# Fitting a helical minibinder to a CopG family protein

How do you get a grip on a protein surface made largely of loops and charges? This site offered acids and arginines, stretches of backbone able to form hydrogen bonds, and a scattering of nonpolar side chains. Water is already a good partner for the polar groups, so a binder that covers them has to replace what it displaces.

Our target was a ribbon-helix-helix protein of the CopG family from a Euryarchaeota archaeon, possibly just one domain of it: MQQGRMSGKGSVTRSVRIEKDADERLRNLASQGDTSVNTLVNRALRKFVEWDAYGEKFGFITLPSVILVKLMECLTDEEAKQLGAWAGKNLVKEYITFWFKELTVETLLEGFPKLFAKYGRAFAYEELVEDDRRVIILKHSGGSRWSTFYEEALRTAFRDHLQREIRIDKSENQVVVRLRLYGERIK

The starting design was a 94-residue minibinder that presented two helices to the site: SELEEKKEQLEEDEEDFREQERDVDRVIQKILEIKEELKELGGSDSPRARRLRRELERLEEQKEKMEEEAGEMQDDVFAQRREIKRMEKRLAAQ

Every structure and every effect on binding here came from a model's predictions, not from measurement. A script chose the substitutions, and each trial applied them to the best design so far, which I'll call the incumbent.

## Trial 1: I28Y and Q74E

We begin with I28Y and Q74E, a pair that ranked far lower than the starting design. On the binder's first helix, Ile28 had rested against the target's Leu162 and Gln163. On the second, Gln74 had lain against target Tyr182 and hydrogen-bonded to its backbone.

The variant could not be placed on the target with confidence, so we have no new contacts to read. One substitution added bulk and the other added charge, and this trial alone could not separate them. Neither was kept.

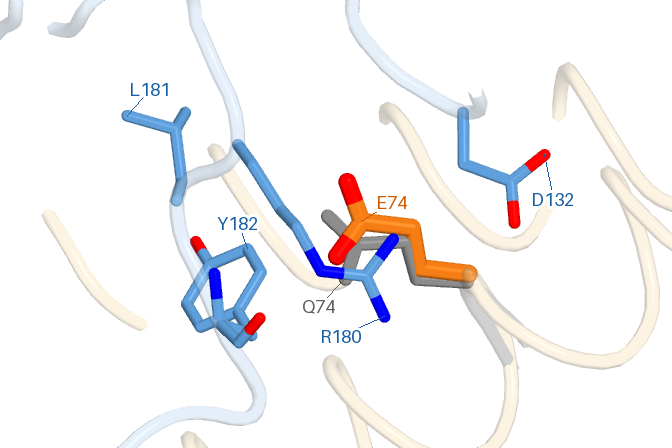
Q74E, with the variant laid onto the earlier pose, showing the old side chain in gray, the new one in orange, and target Asp132, Arg180, Leu181 and Tyr182 in blue. Here and below, any dashes link polar atoms that lie close in one sampled model; the description keeps to bonds found in a majority of the models.

## Trial 2: E21V, I28F, K63L and Q74E

Together, E21V, I28F, K63L and Q74E were predicted to impair binding severely. Besides changing the same two positions again, this set removed binder Glu21, which had touched target Tyr182, and binder Lys63, which had hydrogen-bonded to target Gln163.

No reliable arrangement of the complex emerged. Leucine cannot supply lysine's side-chain hydrogen bond, and position 28 had again received a ring, but either is only a candidate explanation. The starting design stayed on.

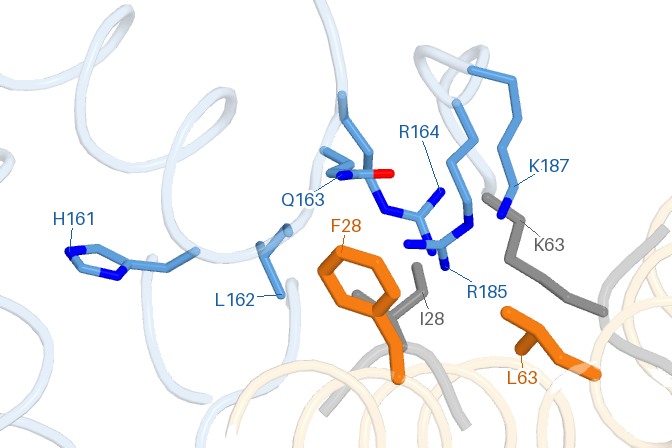
I28F and K63L, near target residues including His161, Leu162, Gln163 and Arg164.

## Trial 3: Q29V, L32H, A70F and F78H

For Q29V, L32H, A70F and F78H, the predicted effect was strongly negative. In the incumbent, Gln29 had hydrogen-bonded to the backbone of target His161, while Leu32 leaned on target His161 and Gln163. Binder Ala70 had sat against target Tyr182, and binder Phe78 had covered target Val129, Asp132 and Arg133.

Think about what changed chemically: a hydrogen-bonding group went, two greasy side chains became more polar, and a methyl grew a ring. Any of these might explain why the binder's placement became uncertain. The set was dropped.

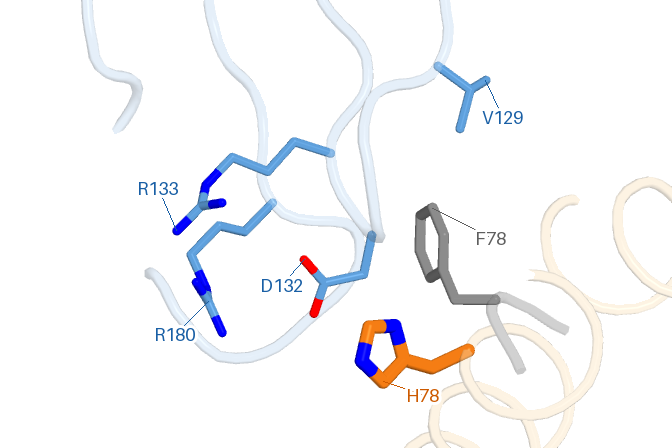
F78H beside target Val129, Asp132, Arg133 and Arg180.

## Trial 4: V24M, E67F, Q74W and F78H

The combination of V24M, E67F, Q74W and F78H was expected to hurt badly. Binder Val24 had only grazed target Arg164 and Tyr182, whereas binder Glu67 and Gln74 had both lain against that tyrosine.

So three of its neighbours grew at once, and crowding is a plausible reading. But the binder also lost Phe78 again, and without a trustworthy complex I can't choose between those causes. The incumbent was unchanged.

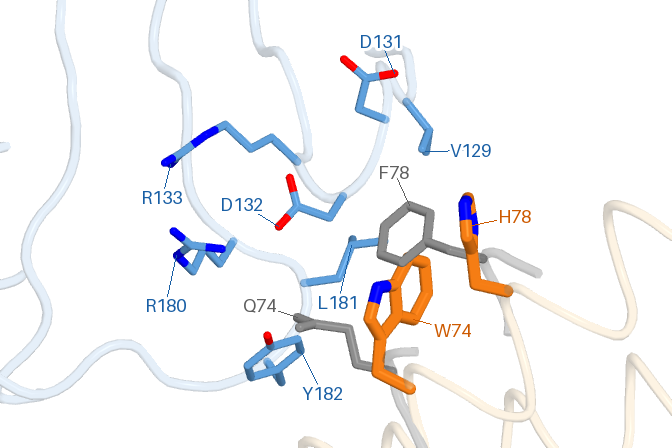
Q74W and F78H, with target residues including Val129, Asp132, Arg180 and Tyr182.

## Trial 5: I28Y

On its own, I28Y ranked far below the incumbent and was discarded. Isoleucine's fit against target Leu162 and Gln163 gave way to a binder with no dependable position.

Here we can assign the result to one substitution. Presumably the space suited a compact aliphatic group and could not take a long, rigid phenol. This change could have been enough to sink trial 1, which left Q74E an open question.

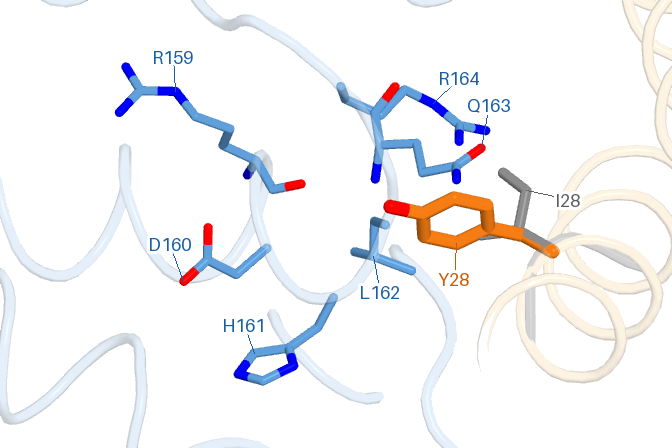
I28Y laid onto the earlier pose, alongside the target stretch from Arg159 to Arg164.

## Trial 6: Q29L

The single substitution Q29L was predicted to impair binding greatly. Binder Gln29 had reached the backbone of target His161; with leucine there, no convincing complex was found.

Leucine is roughly glutamine's size but lacks its amide. I would infer that the hydrogen bond mattered, since covering a backbone polar group without giving it a partner is costly. Glutamine stayed.

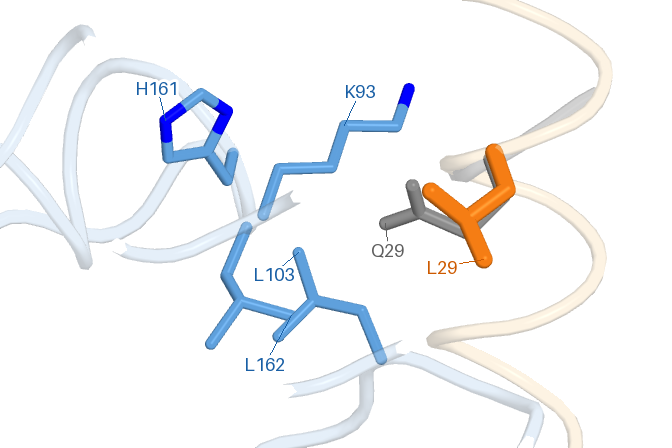
Q29L superimposed on the earlier pose, with target Lys93, Leu103, His161 and Leu162.

## Trial 7: R22N, G71F, F78D and R81I

A large negative effect was predicted for R22N, G71F, F78D and R81I. Binder Arg22 had formed a salt bridge with target Glu106, and binder Gly71 had just brushed target Tyr182. The binder's Phe78 and Arg81 had both contacted target Val129.

The variant's placement was unresolved. Asparagine could not preserve the salt bridge, and aspartate at 78 would have put an acid near target Asp132. Both look unfavorable, though neither was tested alone. Nothing was carried forward.

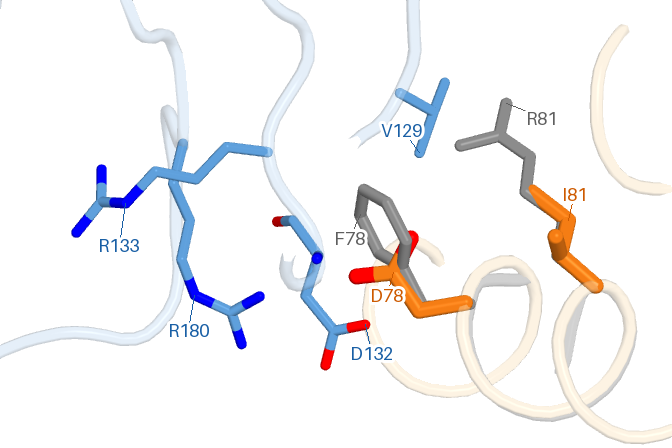
F78D and R81I laid onto the earlier pose, near target Val129, Asp132, Arg133 and Arg180.

## Trial 8: E67K, G71E, Q74E and K85R

With E67K, G71E, Q74E and K85R, the design ranked higher and became the incumbent. Binder Lys67 kept the contact that glutamate had made with target Tyr182, and Glu71 now lay against that tyrosine, which glycine had hardly reached. Binder Glu74 formed a salt bridge with target Arg180 and extended glutamine's backbone hydrogen bonding from target Tyr182 to Leu181 and Gly183. Binder Arg85 paired with target Asp131, where lysine had had no regular partner.

Elsewhere, binder Glu21 gained contact with target Val105 and Leu181, and binder Phe78 with target Arg180. Matching charges make an attractive explanation, but the four substitutions arrived together, and none can claim the gain.

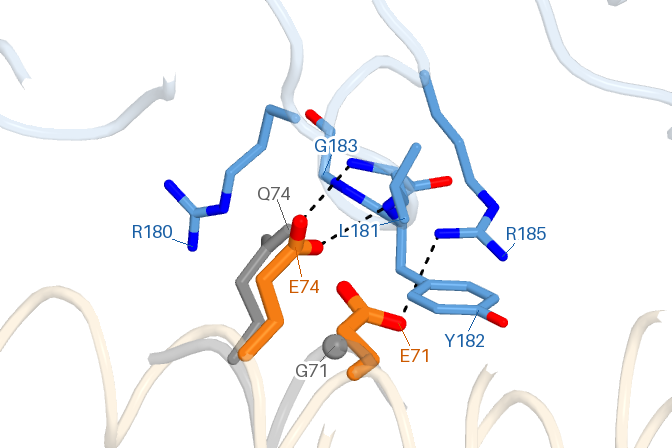
Q74E and G71E, with target Arg180, Leu181, Tyr182, Gly183 and Arg185.

## Trial 9: E69K

E69K was expected to hurt binding, and it was not kept. Neither glutamate nor lysine at this second-helix position had a steady contact with the target.

The shifts were indirect. Binder Glu74 lost its contact with target Leu181 and its bond to the Tyr182 backbone, and binder Glu21 left target Val105, although binder Arg82 gained a salt bridge with target Asp132. The charge reversal may have nudged the helices, but local contacts don't explain the result.

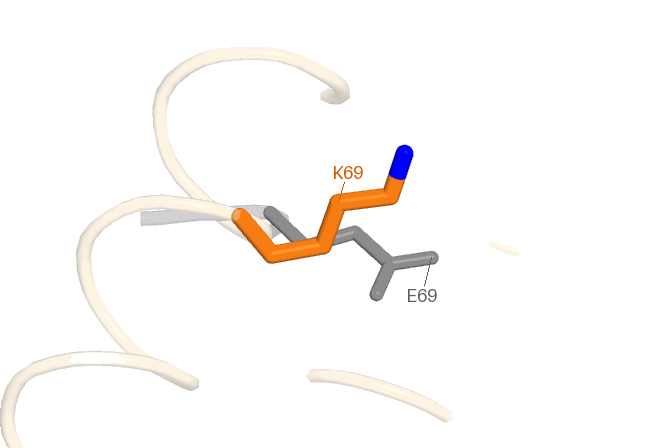
E69K, with no target residue close enough to be drawn.

## Trial 10: E21S and E33R

The pair E21S and E33R was predicted to improve binding, and both were carried forward. Binder Glu21 had touched target Val105, Leu181 and Tyr182, with a salt bridge to Arg164 and a hydrogen bond to Tyr182. Serine retained only the interactions with the tyrosine, while binder Phe17 gained contact with target Leu181. Position 33 had no consistent target partner before or after.

Notice that the design advanced while giving up a salt bridge. Perhaps the smaller serine let the first helix settle more comfortably, or perhaps the change in overall charge helped.

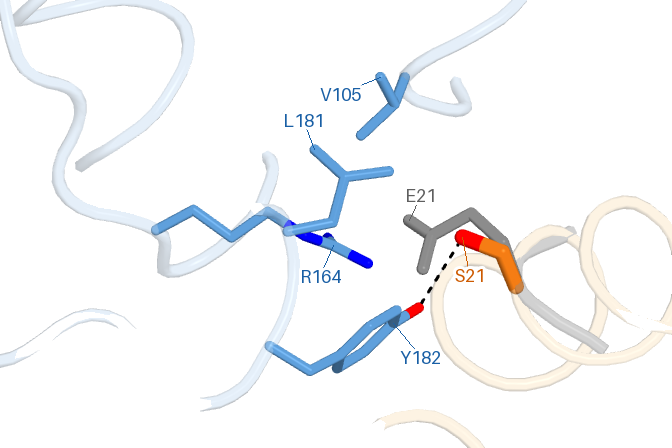
E21S among target Val105, Arg164, Leu181 and Tyr182.

## Trial 11: Q29M and R81K

Introducing Q29M and R81K sent the design far lower in rank. In the incumbent, Gln29 had touched target Leu103 as well as bonding to the His161 backbone, and Arg81 had rested on target Val129.

The variant had no well-defined binding position and was set aside. Methionine, like leucine, lacks the amide, so trial 6 makes Q29M my main suspect, without clearing R81K.

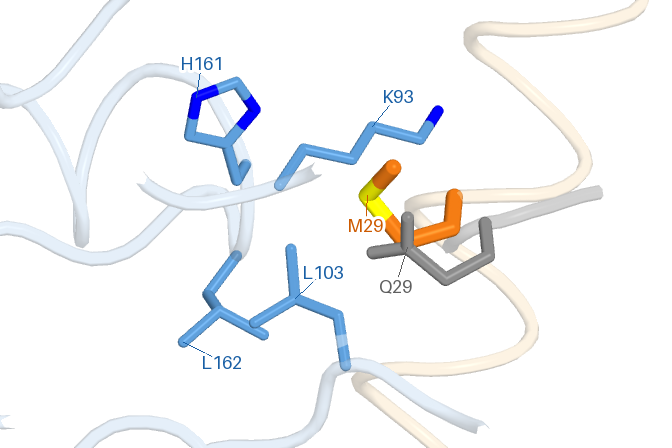
Q29M placed onto the earlier pose, beside target Lys93, Leu103, His161 and Leu162.

## Trial 12: R33E, E71G, E74Q and R85K

Four reversions, R33E, E71G, E74Q and R85K, left the ranking essentially unchanged. Binder Gln74 lost the salt bridge to target Arg180 but still touched it, and still bonded to the backbone of target Leu181 and Tyr182. Binder Gly71 scarcely reached that tyrosine, and positions 33 and 85 had marginal contacts at most. The binder's Phe17, Phe78 and Arg82 also gave up some contact.

The incumbent stayed, but this tie should temper our story about matching charges. The variant differed from the start only by E21S and E67K, so that pair apparently sufficed to reach about the same level.

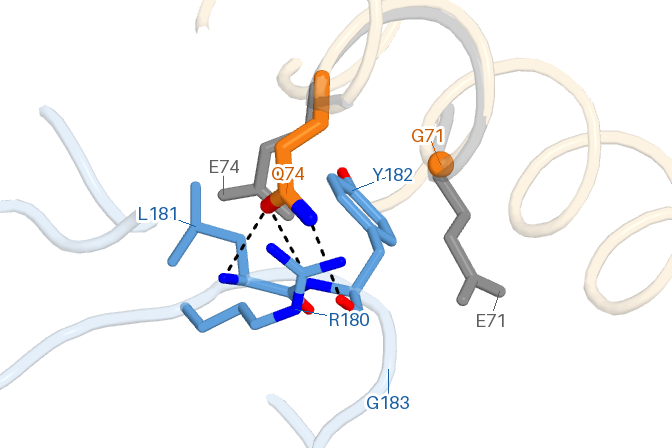
E74Q and E71G, with target Arg180, Leu181, Tyr182 and Gly183.

## Trial 13: S21I, R22H, D25T and D75E

The predicted effect of S21I, R22H, D25T and D75E was sharply negative. Binder Asp25 had nestled against target Thr104 and Leu162, hydrogen-bonded to the Val105 backbone and paired with Arg164. The binder's Ser21, Arg22 and Asp75 had made polar links to target Tyr182, Glu106 and Arg180, respectively.

No credible complex remained, and the set was rejected. Losing aspartate's charge at so well-connected a position is a reasonable suspicion, but every one of these substitutions altered a polar partner.

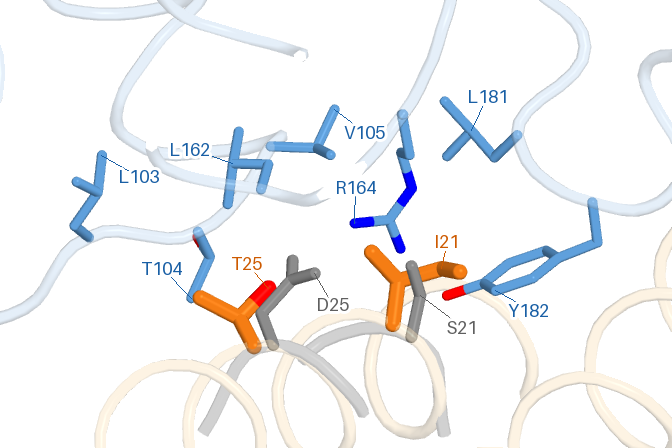
D25T and S21I laid onto the earlier pose, with target residues including Thr104, Val105, Leu162, Arg164 and Tyr182.

## Trial 14: R81Y

R81Y was expected to help, and it entered the incumbent. Both the old arginine and the new tyrosine lay against target Val129, so no new partner explains the gain. A broad aromatic face may simply cover valine's methyl groups better than a flexible, charged chain does.

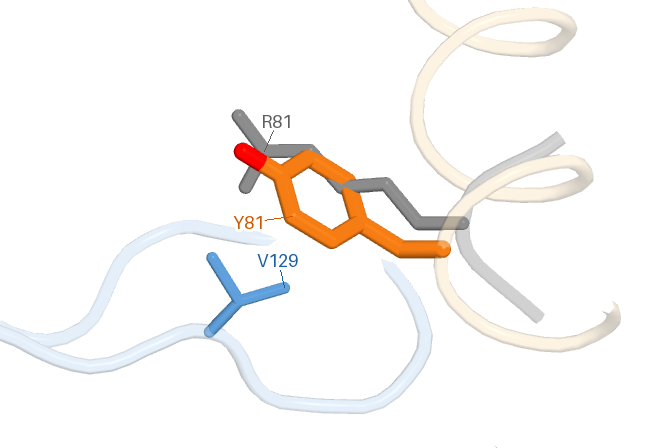
R81Y next to target Val129.

## Trial 15: R85K

R85K made no appreciable difference to predicted binding. Binder Arg85 had formed a salt bridge with target Asp131, whereas lysine hydrogen-bonded to the backbone of target Val129. One polar contact seems to have stood in for another, and the incumbent kept its arginine.

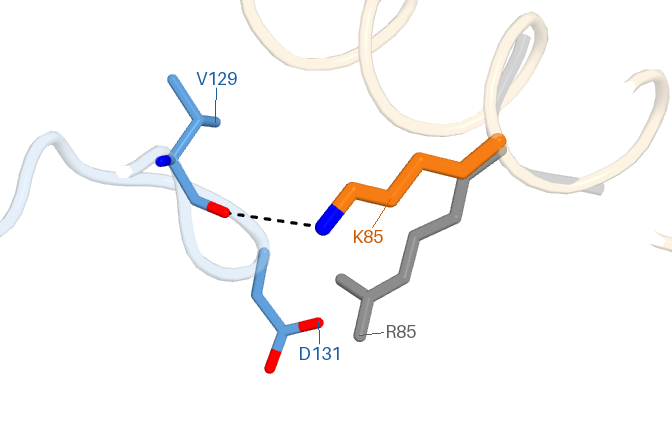
R85K beside target Val129 and Asp131.

## What this target wants from a binder

The best design overall came from trial 14. It carried E21S, E33R, E67K, G71E, Q74E, R81Y and K85R, ranked far higher than the start, and had a confidently predicted interface.

Its sequence was: SELEEKKEQLEEDEEDFREQSRDVDRVIQKILRIKEELKELGGSDSPRARRLRRELERLEEQKEKMKEEAEEMEDDVFAQYREIRRMEKRLAAQ

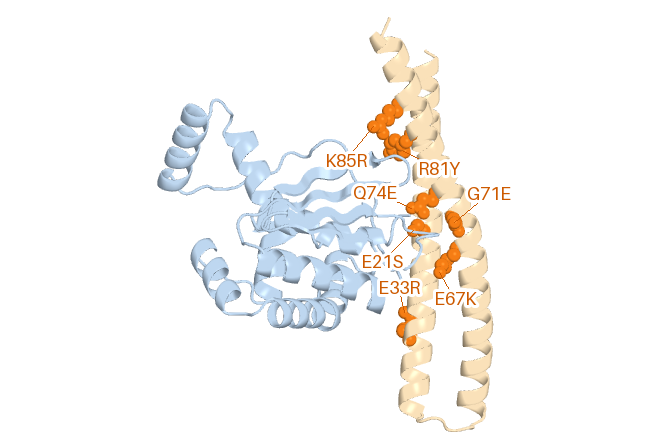
The whole final complex, with the target in pale blue, the binder in pale orange, and side chains that differ from the start as orange spheres.

So what should you take away? On the binder's first helix, the predictions favored a compact aliphatic residue, Ile28, against target Leu162 and Gln163, and an amide, Gln29, for the backbone of target His161. Single substitutions supported both. Less directly, they favored keeping binder Asp25 opposite target Arg164 and binder Arg22 opposite target Glu106, with a small hydrogen-bonding serine at 21 beside target Tyr182.

On the second helix, the clearest preference was for tyrosine at 81 over target Val129. Binder Phe78 covered the neighbouring patch, and every set that replaced it ranked far lower. Binder Lys67, Ala70 and Glu71 lined target Tyr182, and binder Asp75 paired with target Arg180. Position 74 reached the target's backbone with either glutamate or glutamine, and position 85 accepted arginine or lysine.

The predictions argued against aromatic rings at 28, nonpolar side chains at 29 and lysine at 69, and, more tentatively, against adding bulky rings around target Tyr182. They favored a binder that preserved its hydrogen bonds to the target's loops and placed its extra aromatic surface over target Val129.